Engineer: A lone cysteine sits at the end of a strand in this site, on a STAS domain-containing protein from Actinokineospora. The binder is a nanobody, numbered sequentially.

Target: MAIRPPRRDLIEVGLHRDNAQWTISVLGDVDATSAGVLVEPLTAATGGPAERVVLDLSEVTFFGSHGLCAVVDAHQRAVSRGITLVVVCSRGVSRLLEVTGVAETLRQDAVLTDRAPTC

Starting nanobody: QVQLQESGGGLVQAGGSLTLSCAVSGLTSSIEAMGWFRQAPGKEREFVAAILLSDGSTYYTDSVKGRFTISRDNAKNTVFLQMNSLKPEDTAVYYCAAAKSRLFGRDGDGGGYDYWGQGTQVTVSS

Modelled complex:
């Protein structure tokens, strides 16, 4: 059978690298079935040589708790390595981050001593 | 510690063009992004455009895509909003904003933007 099966998730993830900055661009919905595609790019970017990682969620239409956990984990890795993580939000992502209290965490350089309420 | 001053507002006929400028001064080394917001009478302030200073990536609200262009000069001390094909619904006070926060977004209240200018009036007559 040469027919390509239909794609079941509508998420696209791009990675762009230059000298000091890696950019991860996400389009579509970040839910339980799709959030896993973020883990490898975020791990590579926050574990690599970059000084700055930009996570571009500006075109994300839905962003659920699994996406939130991926961002929190990447933030903790970035803090531990002295890497700047910048998150660019759509309206929906921004609202979720504010409501959960994660927005405040992402604005800080320090590792939280309390457990995050989202993971 | 960061001061923003808008200029370039005014009255223009529909279909016309206008360039807004935002002069940035103070401790600018911590600024991650610059943006433009607007507020029409009786409406909530809304996001118009933003530029990420590290790589020049640009972001626009849907209603201005293809008509407005955000840019900056090479010295990174001035941000511009080129507005083309203006419509009466573009009439608003336009605000320049700056984010030192590592989290910013496209939202109407400007969450994540730490510094704001005083605004410049743009009026588009029919």
């Amino acid at each position: 059978m040469a027919i390509r099966p239909p794609r079941r998730d509508l998420i696209e993830v791009g990675l762009h690298r230059d000298n000091a900055q890696w950019t991860i661009s996400v389009l579509g919905d970040v839910d339980a079935t799709s959030a896993g595609v973020l883990v490898e790019p975020l791990t590579a970017a926050t574990g690599g040589p970059a000084e700055r990682v930009v996570l571009d969620l500006s075109e994300v239409t839905f962003f659920g708790s699994h996406g939130l956990c991926a961002v929190v984990d990447a933030h903790q890795r970035a803090v531990s390595r002295g890497i700047t993580l910048v998150v660019v939000c759509s309206r929906g992502v921004s609202r979720l981050l504010e409501v959960t209290g994660v927005a405040e965490t992402l604005r800080q350089d320090a590792v939280l001593t309390d457990r995050a309420p989202t993971c | 510690q960061v001061q923003l001053q808008e200029s370039g507002g005014g009255l223009v006929q529909a279909g016309g063009s206008l360039t807004l400028s935002c002069a940035v001064s103070g401790l600018t080394s911590s600024i991650e992004a610059m943006g433009w917001f607007r507020q029409a009478p009786g409406k909530e302030r809304e996001f118009v455009a933003a530029i990420l200073l590290s790589d020049g990536s640009t972001y626009y609200t849907d209603s201005v895509k293809g008509r407005f262009t955000i840019s900056r000069d090479n010295a990174k001390n001035t941000v511009f909003l080129q507005m083309n094909s203006l419509k009466p619904e573009d009439t608003a006070v336009y605000y320049c904003a700056a984010a030192k926060s590592r989290l910013f977004g496209r939202d109407g209240d400007g969450g994540g933007y730490d510094y704001w200018g005083q605004g410049t009036q743009v009026t588009v007559s029919s």

Analyst: That cysteine is the target's C89, and the binder's CDR3 pairs with its strand, backbone to backbone. All structures and changes in binding here are computed, not measured. Each design is compared with the reference, the best so far.

Engineer: Take L to I at position 103, G to W at 105 and R to K at 106, all in CDR3. L103 fills a target pocket of V87, C89, L97, A103, L106 and R107. G105 grazes the target's C89, while R106 bonds to its S58, E59 and C89.

Analyst: Together they are predicted to be harmful. No reliable pose emerges, so the cause is unclear.

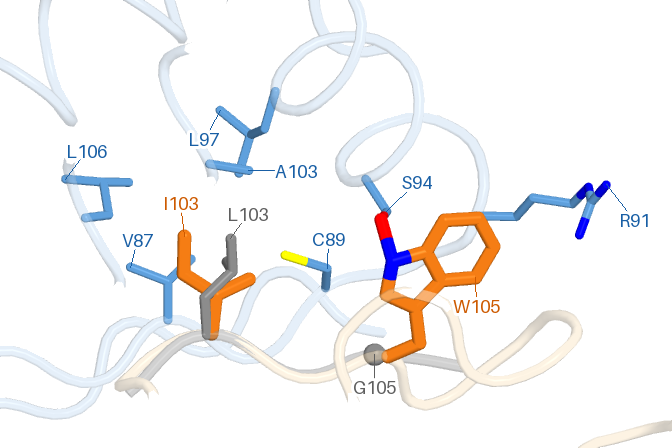
L to I at 103 and G to W at 105 near target V87, C89 and L97, with old side chains gray, new ones orange and target residues blue. Here and below, any dashes link polar atoms that lie close in one sampled model; the discussion ignores those that don't recur across predictions.

Engineer: What about S to I at position 54, D to E at 55 and G to S at 105? In CDR2, S54 and D55 hydrogen-bond to the target's Q21, and S54 touches its R52. G105 skims its C89.

Analyst: That design is predicted to bind worse, with its placement uncertain. Isoleucine lacks serine's hydroxyl, which may cost a bond to Q21.

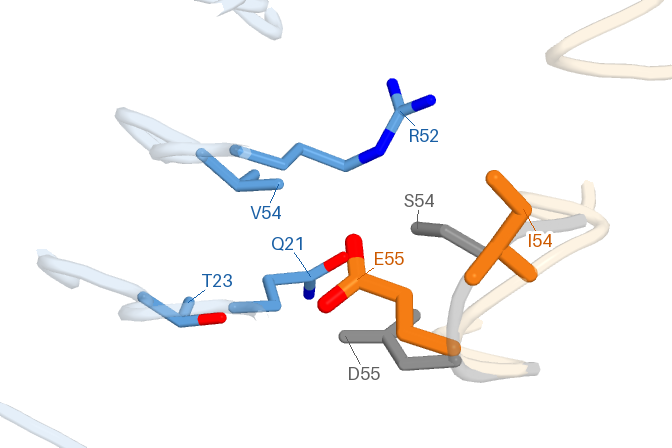
S to I at 54 and D to E at 55, overlaid on the reference near target Q21 and R52.

Engineer: Consider L to V at position 52, R to M at 102 and L to R at 103. L52 touches the target's V54, R102 forms a salt bridge with its D109, and L103 occupies the pocket.

Analyst: These swaps are expected to hurt. The pose is unresolved, though a charge plausibly suits that greasy pocket poorly.

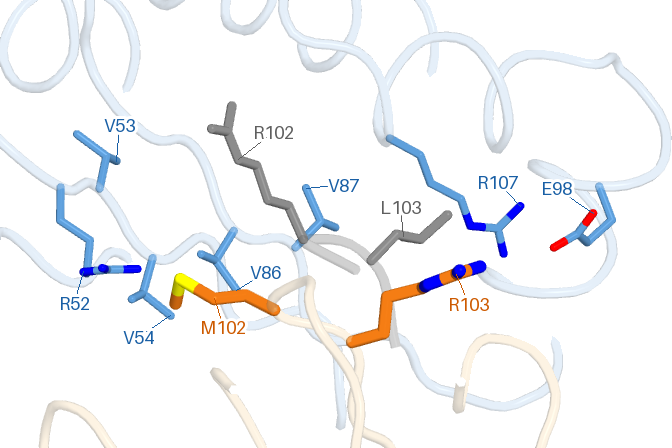
R to M at 102 and L to R at 103, overlaid on the reference near target V86 and V87.

Engineer: And G to S at position 105, D to Y at 107 and G to S at 108? The glycines brush the target's C89 and R91 respectively, and D107 meets its R91 and hydrogen-bonds to its S94.

Analyst: The combination is computed to be unfavorable, without dependable contacts. Glycine permits unusual backbone turns, which this loop may need.

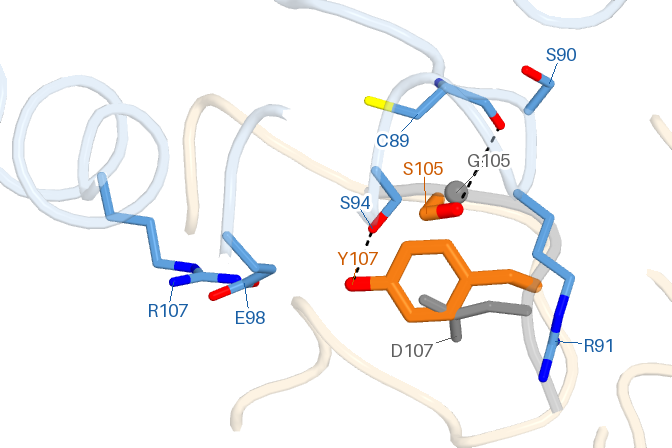
G to S at 105 and D to Y at 107 near target C89, R91 and S94.

Engineer: Try D to L at position 55, S to Y at 101 and R to H at 102. The old residues bond to the target's Q21, R107 and D109 respectively.

Analyst: The set is predicted to diminish binding. Several polar contacts are at stake, but the uncertain structure singles none out.

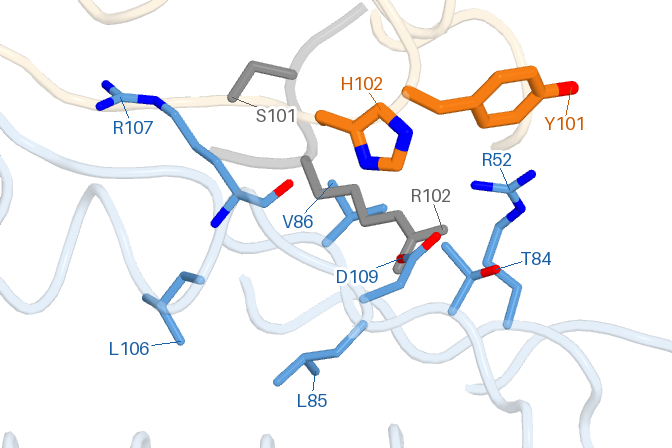
S to Y at 101 and R to H at 102, overlaid on the reference near target R107 and D109.

Engineer: How about L to Y at position 52 with S to Y at 101? L52 rests against the target's V54, and S101 hydrogen-bonds to its R107.

Analyst: The pair is expected to hurt. No trustworthy pose results, so crowding by the rings is only a guess.

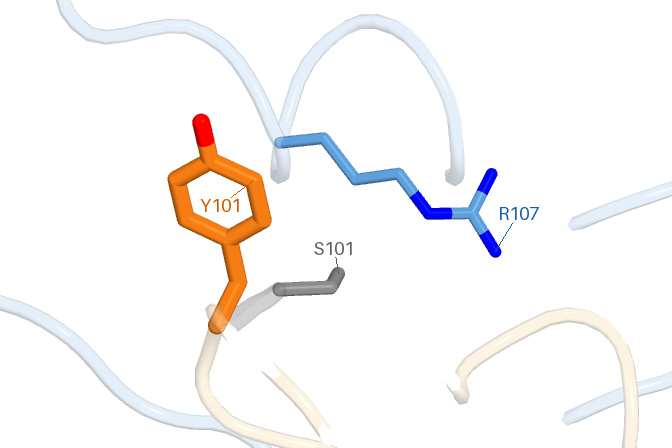
S to Y at 101, overlaid on the reference near target R107.

Engineer: Take E to S at position 32, S to D at 54 and R to T at 106. E32, in CDR1, pairs with the target's R52, S54 with its Q21, and R106 with its E59.

Analyst: Binding is predicted to be worse, and the pose is doubtful. Neither serine nor threonine can form the old salt bridges, which may contribute.

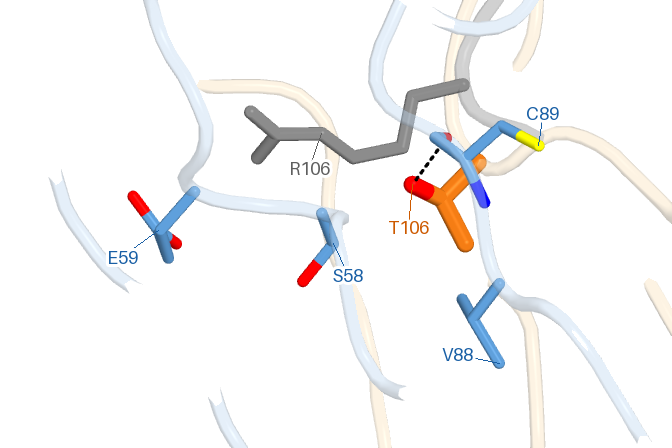
R to T at 106 near target S58, E59 and V88.

Engineer: What of L to F at position 103, G to W at 105 and D to I at 107? L103 sits in the pocket, G105 beside the target's C89, and D107 against its R91 and S94.

Analyst: They are computed to be unfavorable. With no settled pose, the contacts offer no explanation.

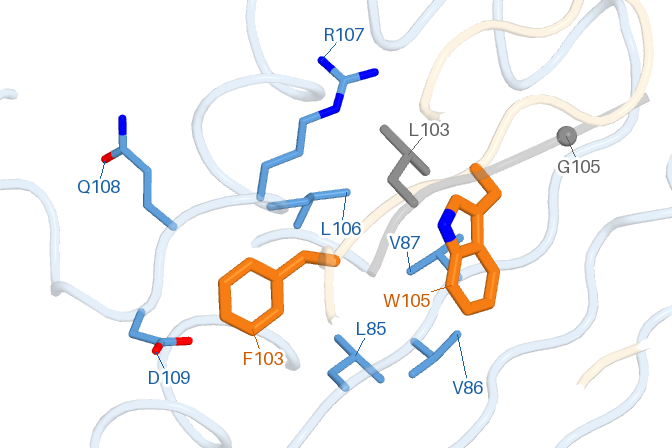
L to F at 103 and G to W at 105, overlaid on the reference near target V87 and L106.

Engineer: And D to N at position 55 with R to F at 102? D55 bonds to the target's Q21, while R102 lies along its T84 and V86 and reaches its D109.

Analyst: This pair is predicted to be harmful. Both swaps remove a charge, but the model is too uncertain to blame either.

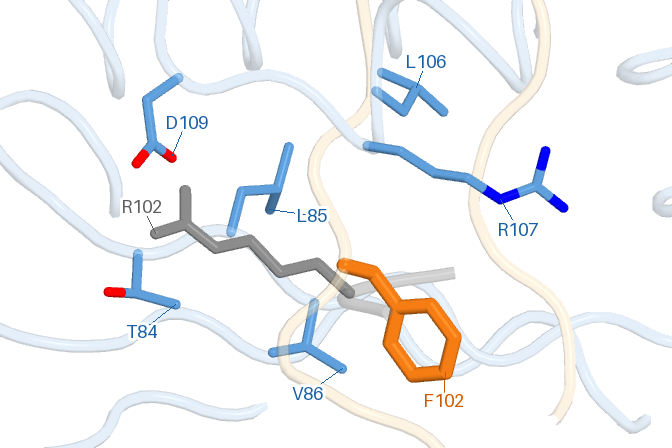
R to F at 102, overlaid on the reference near target T84, V86 and D109.

Engineer: Consider L to F at position 52, L to F at 103 and R to E at 106. The leucines meet the target's V54 and pocket respectively, and R106 pairs with its E59.

Analyst: These are predicted to diminish binding. The placement is unreliable, though glutamate might repel E59.

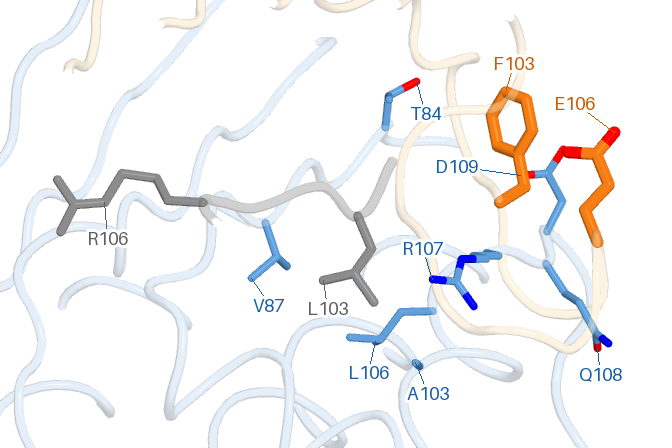
L to F at 103 and R to E at 106, overlaid on the reference near target V87, A103 and L106.

Engineer: Try T to A at position 58, R to G at 102 and R to V at 106. T58, in CDR2, has no lasting target contact. The arginines form salt bridges with the target's D109 and E59 respectively.

Analyst: The design is predicted to bind far better and becomes the reference, carrying all these swaps forward. Both salt bridges go, but G102 and V106 keep the backbone bonds to the target's V87 and C89. V106 also nestles against the target's S58 and V88, while A58 stays clear. Valine favors strands and may steady the pairing, although no swap is isolated.

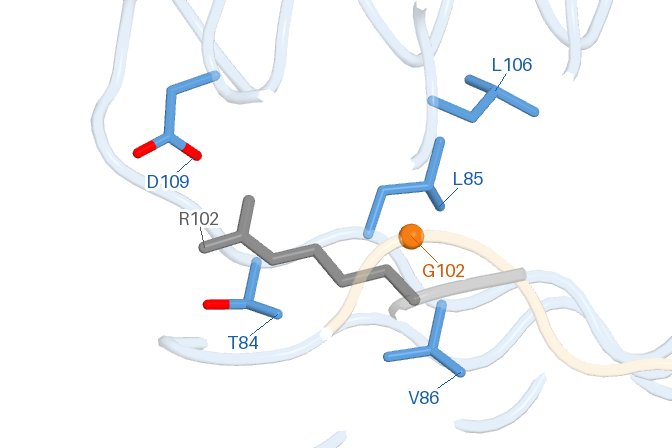
R to G at 102 near target T84, V86 and D109.

Engineer: What about D to N at position 55, Y to R at 59 and D to S at 107? D55 bonds to the target's Q21 and D107 touches its R91. Y59, in CDR2, covers its D56, S58 and V88, hydrogen-bonding to D56.

Analyst: They are expected to hurt badly, and no credible pose remains. Arginine may be a poor substitute for a flat ring over V88.

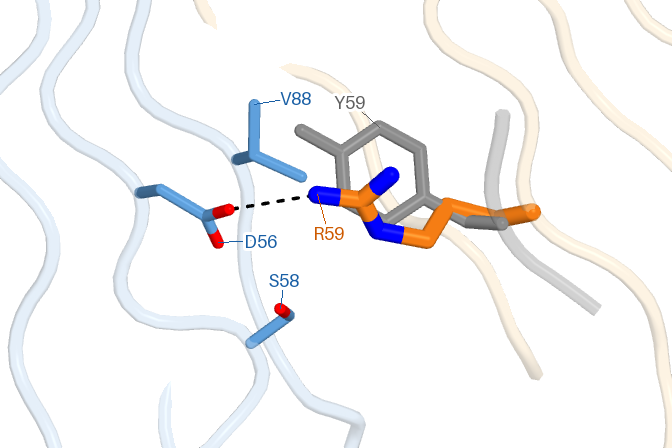
Y to R at 59 near target D56, S58 and V88.

Engineer: And G to E at position 102 with D to R at 107? G102 has only its backbone bond to the target's V87, and D107 leans on its R91.

Analyst: That is computed to be strongly unfavorable. E102 keeps the bond and touches the target's T84 and L85. The binder's R107 leaves R91 for the target's S58 and E59, gaining a salt bridge. Repulsion from R91 may redirect it, and E102 may sit poorly near the target's acidic D109.

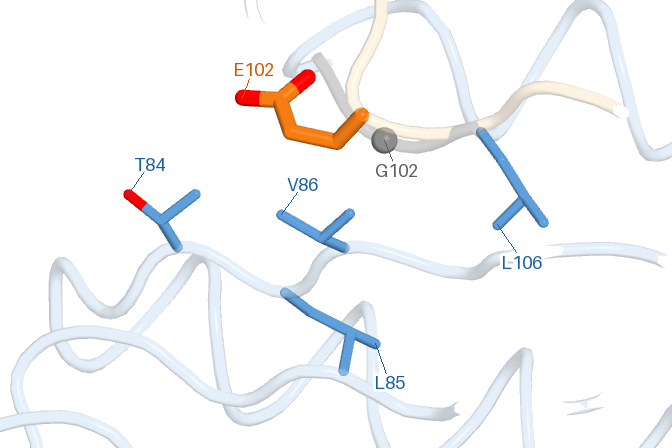
G to E at 102 near target T84, L85 and V86.

Engineer: Take G to K at position 102 and L to M at 103. G102 bonds to the target's V87, and L103 now contacts its V87, C89, L97, A103 and R107.

Analyst: These are predicted to be helpful, and both enter the reference. K102 keeps the backbone bond, touches the target's T84 and restores the salt bridge to its D109. M103 stays in the pocket, trading R107 for L106. Either the charge pairing or methionine's flexible fit could account for the gain.

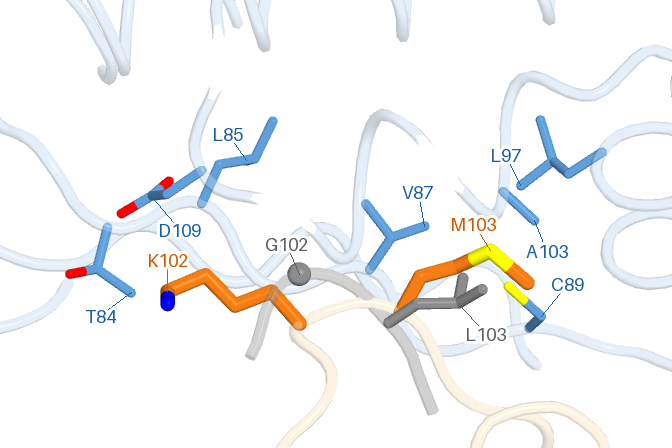
G to K at 102 and L to M at 103 near target V87, L97 and D109.

Engineer: How about S to K at position 101, F to M at 104 and V to T at 106? S101 bonds to the target's R107. F104 lies over its V86 and V88, with backbone bonds to V87 and C89, and V106 touches its S58 and V88.

Analyst: The set is predicted to diminish binding sharply. The pose shifts, and K101 brings a positive charge close to the target's R107. The strand pairing survives, but M104 loses the target's V86, T106 its V88, and M103 its V87 and L106. Repulsion and thinner hydrophobic contact probably both contribute.

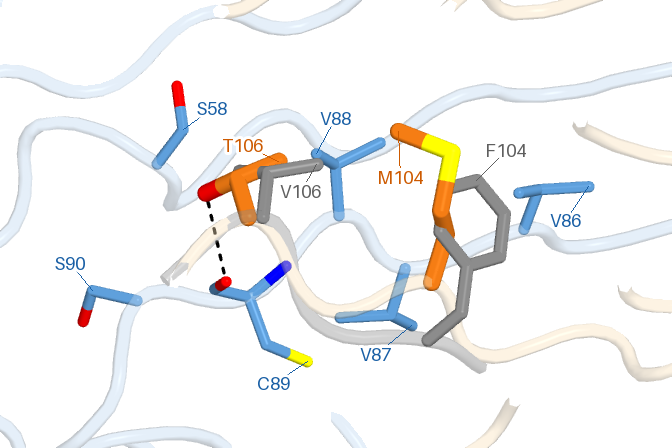
F to M at 104 and V to T at 106 near target V86, V88 and C89.

Engineer: Consider K to H at position 102, M to W at 103 and G to E at 111. K102 pairs with the target's D109, M103 fills the pocket, and G111, also in CDR3, grazes the target's R107.

Analyst: They are predicted to boost binding, and all join the reference. H102 keeps the backbone bond and trades the salt bridge for contact with the target's L106. W103 retains the pocket contacts and extends to the target's S94 and E98, which E111 also touches despite sharing E98's charge. The binder's D114 gains a salt bridge to the target's R107. Fuller pocket filling is a plausible reason, but the credit cannot be divided.

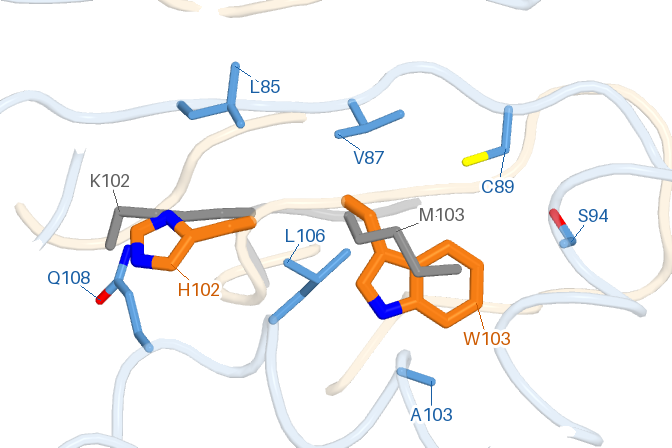
K to H at 102 and M to W at 103 near target V87, S94 and L106.

Engineer: And S to W at position 101 with H to V at 102? S101 now only skims the target's R107, while H102 bonds to its V87 and touches its L106.

Analyst: That design is predicted to bind far worse, with no convincing pose. Every design enlarging position 101 loses ground, hinting at limited room, though other swaps always accompany it.

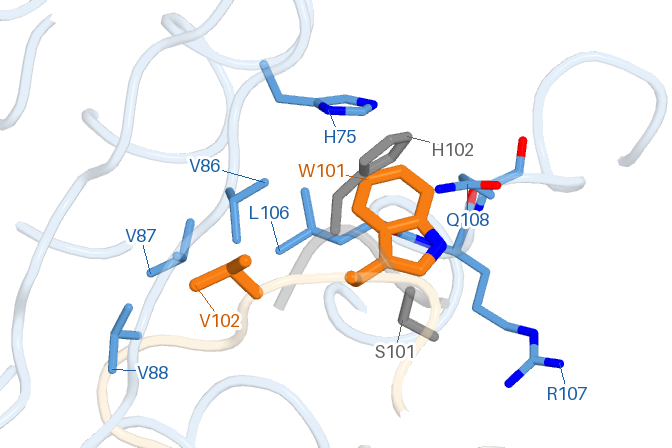
S to W at 101 and H to V at 102, overlaid on the reference near target L106 and R107.

Engineer: Which design is best overall?

Analyst: The one carrying A58, H102, W103, V106 and E111. It is predicted to bind far better than the start, with a confidently modelled interface.

Its sequence: QVQLQESGGGLVQAGGSLTLSCAVSGLTSSIEAMGWFRQAPGKEREFVAAILLSDGSAYYTDSVKGRFTISRDNAKNTVFLQMNSLKPEDTAVYYCAAAKSHWFGVDGDGEGYDYWGQGTQVTVSS

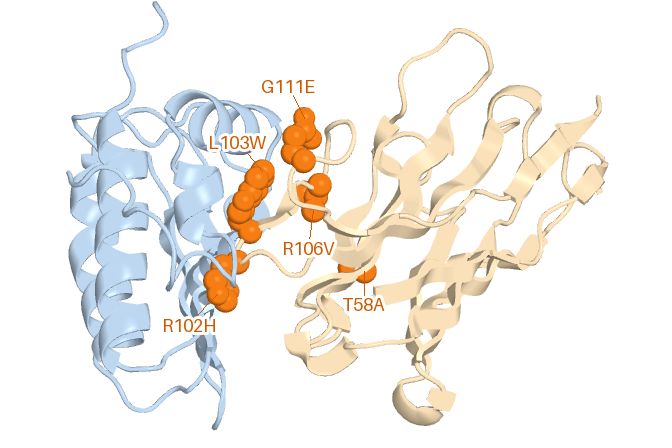
The whole final complex, target pale blue and binder pale orange, with side chains that differ from the start as orange spheres.

Engineer: What does this target want from a binder?

Analyst: The predictions favor CDR3 backbone pairing with the target's V87 and C89 through positions 102, 104 and 106. Position 102 accepts glycine, lysine or histidine, depending on its company. They favor a large hydrophobic pocket residue at 103, tryptophan in the best design, with F104, V106 and Y59 covering the target's V88. Around that core, the binder's E32 and D114 pair with the target's R52 and R107, L52 meets its V54, S54 and D55 bond to its Q21, and D107 sits against its R91.

They disfavor bulk at 101, charge at 103, polar side chains at 106, and replacing D55, G105 or D107. Since the swaps come in groups, each of those warnings is an inference.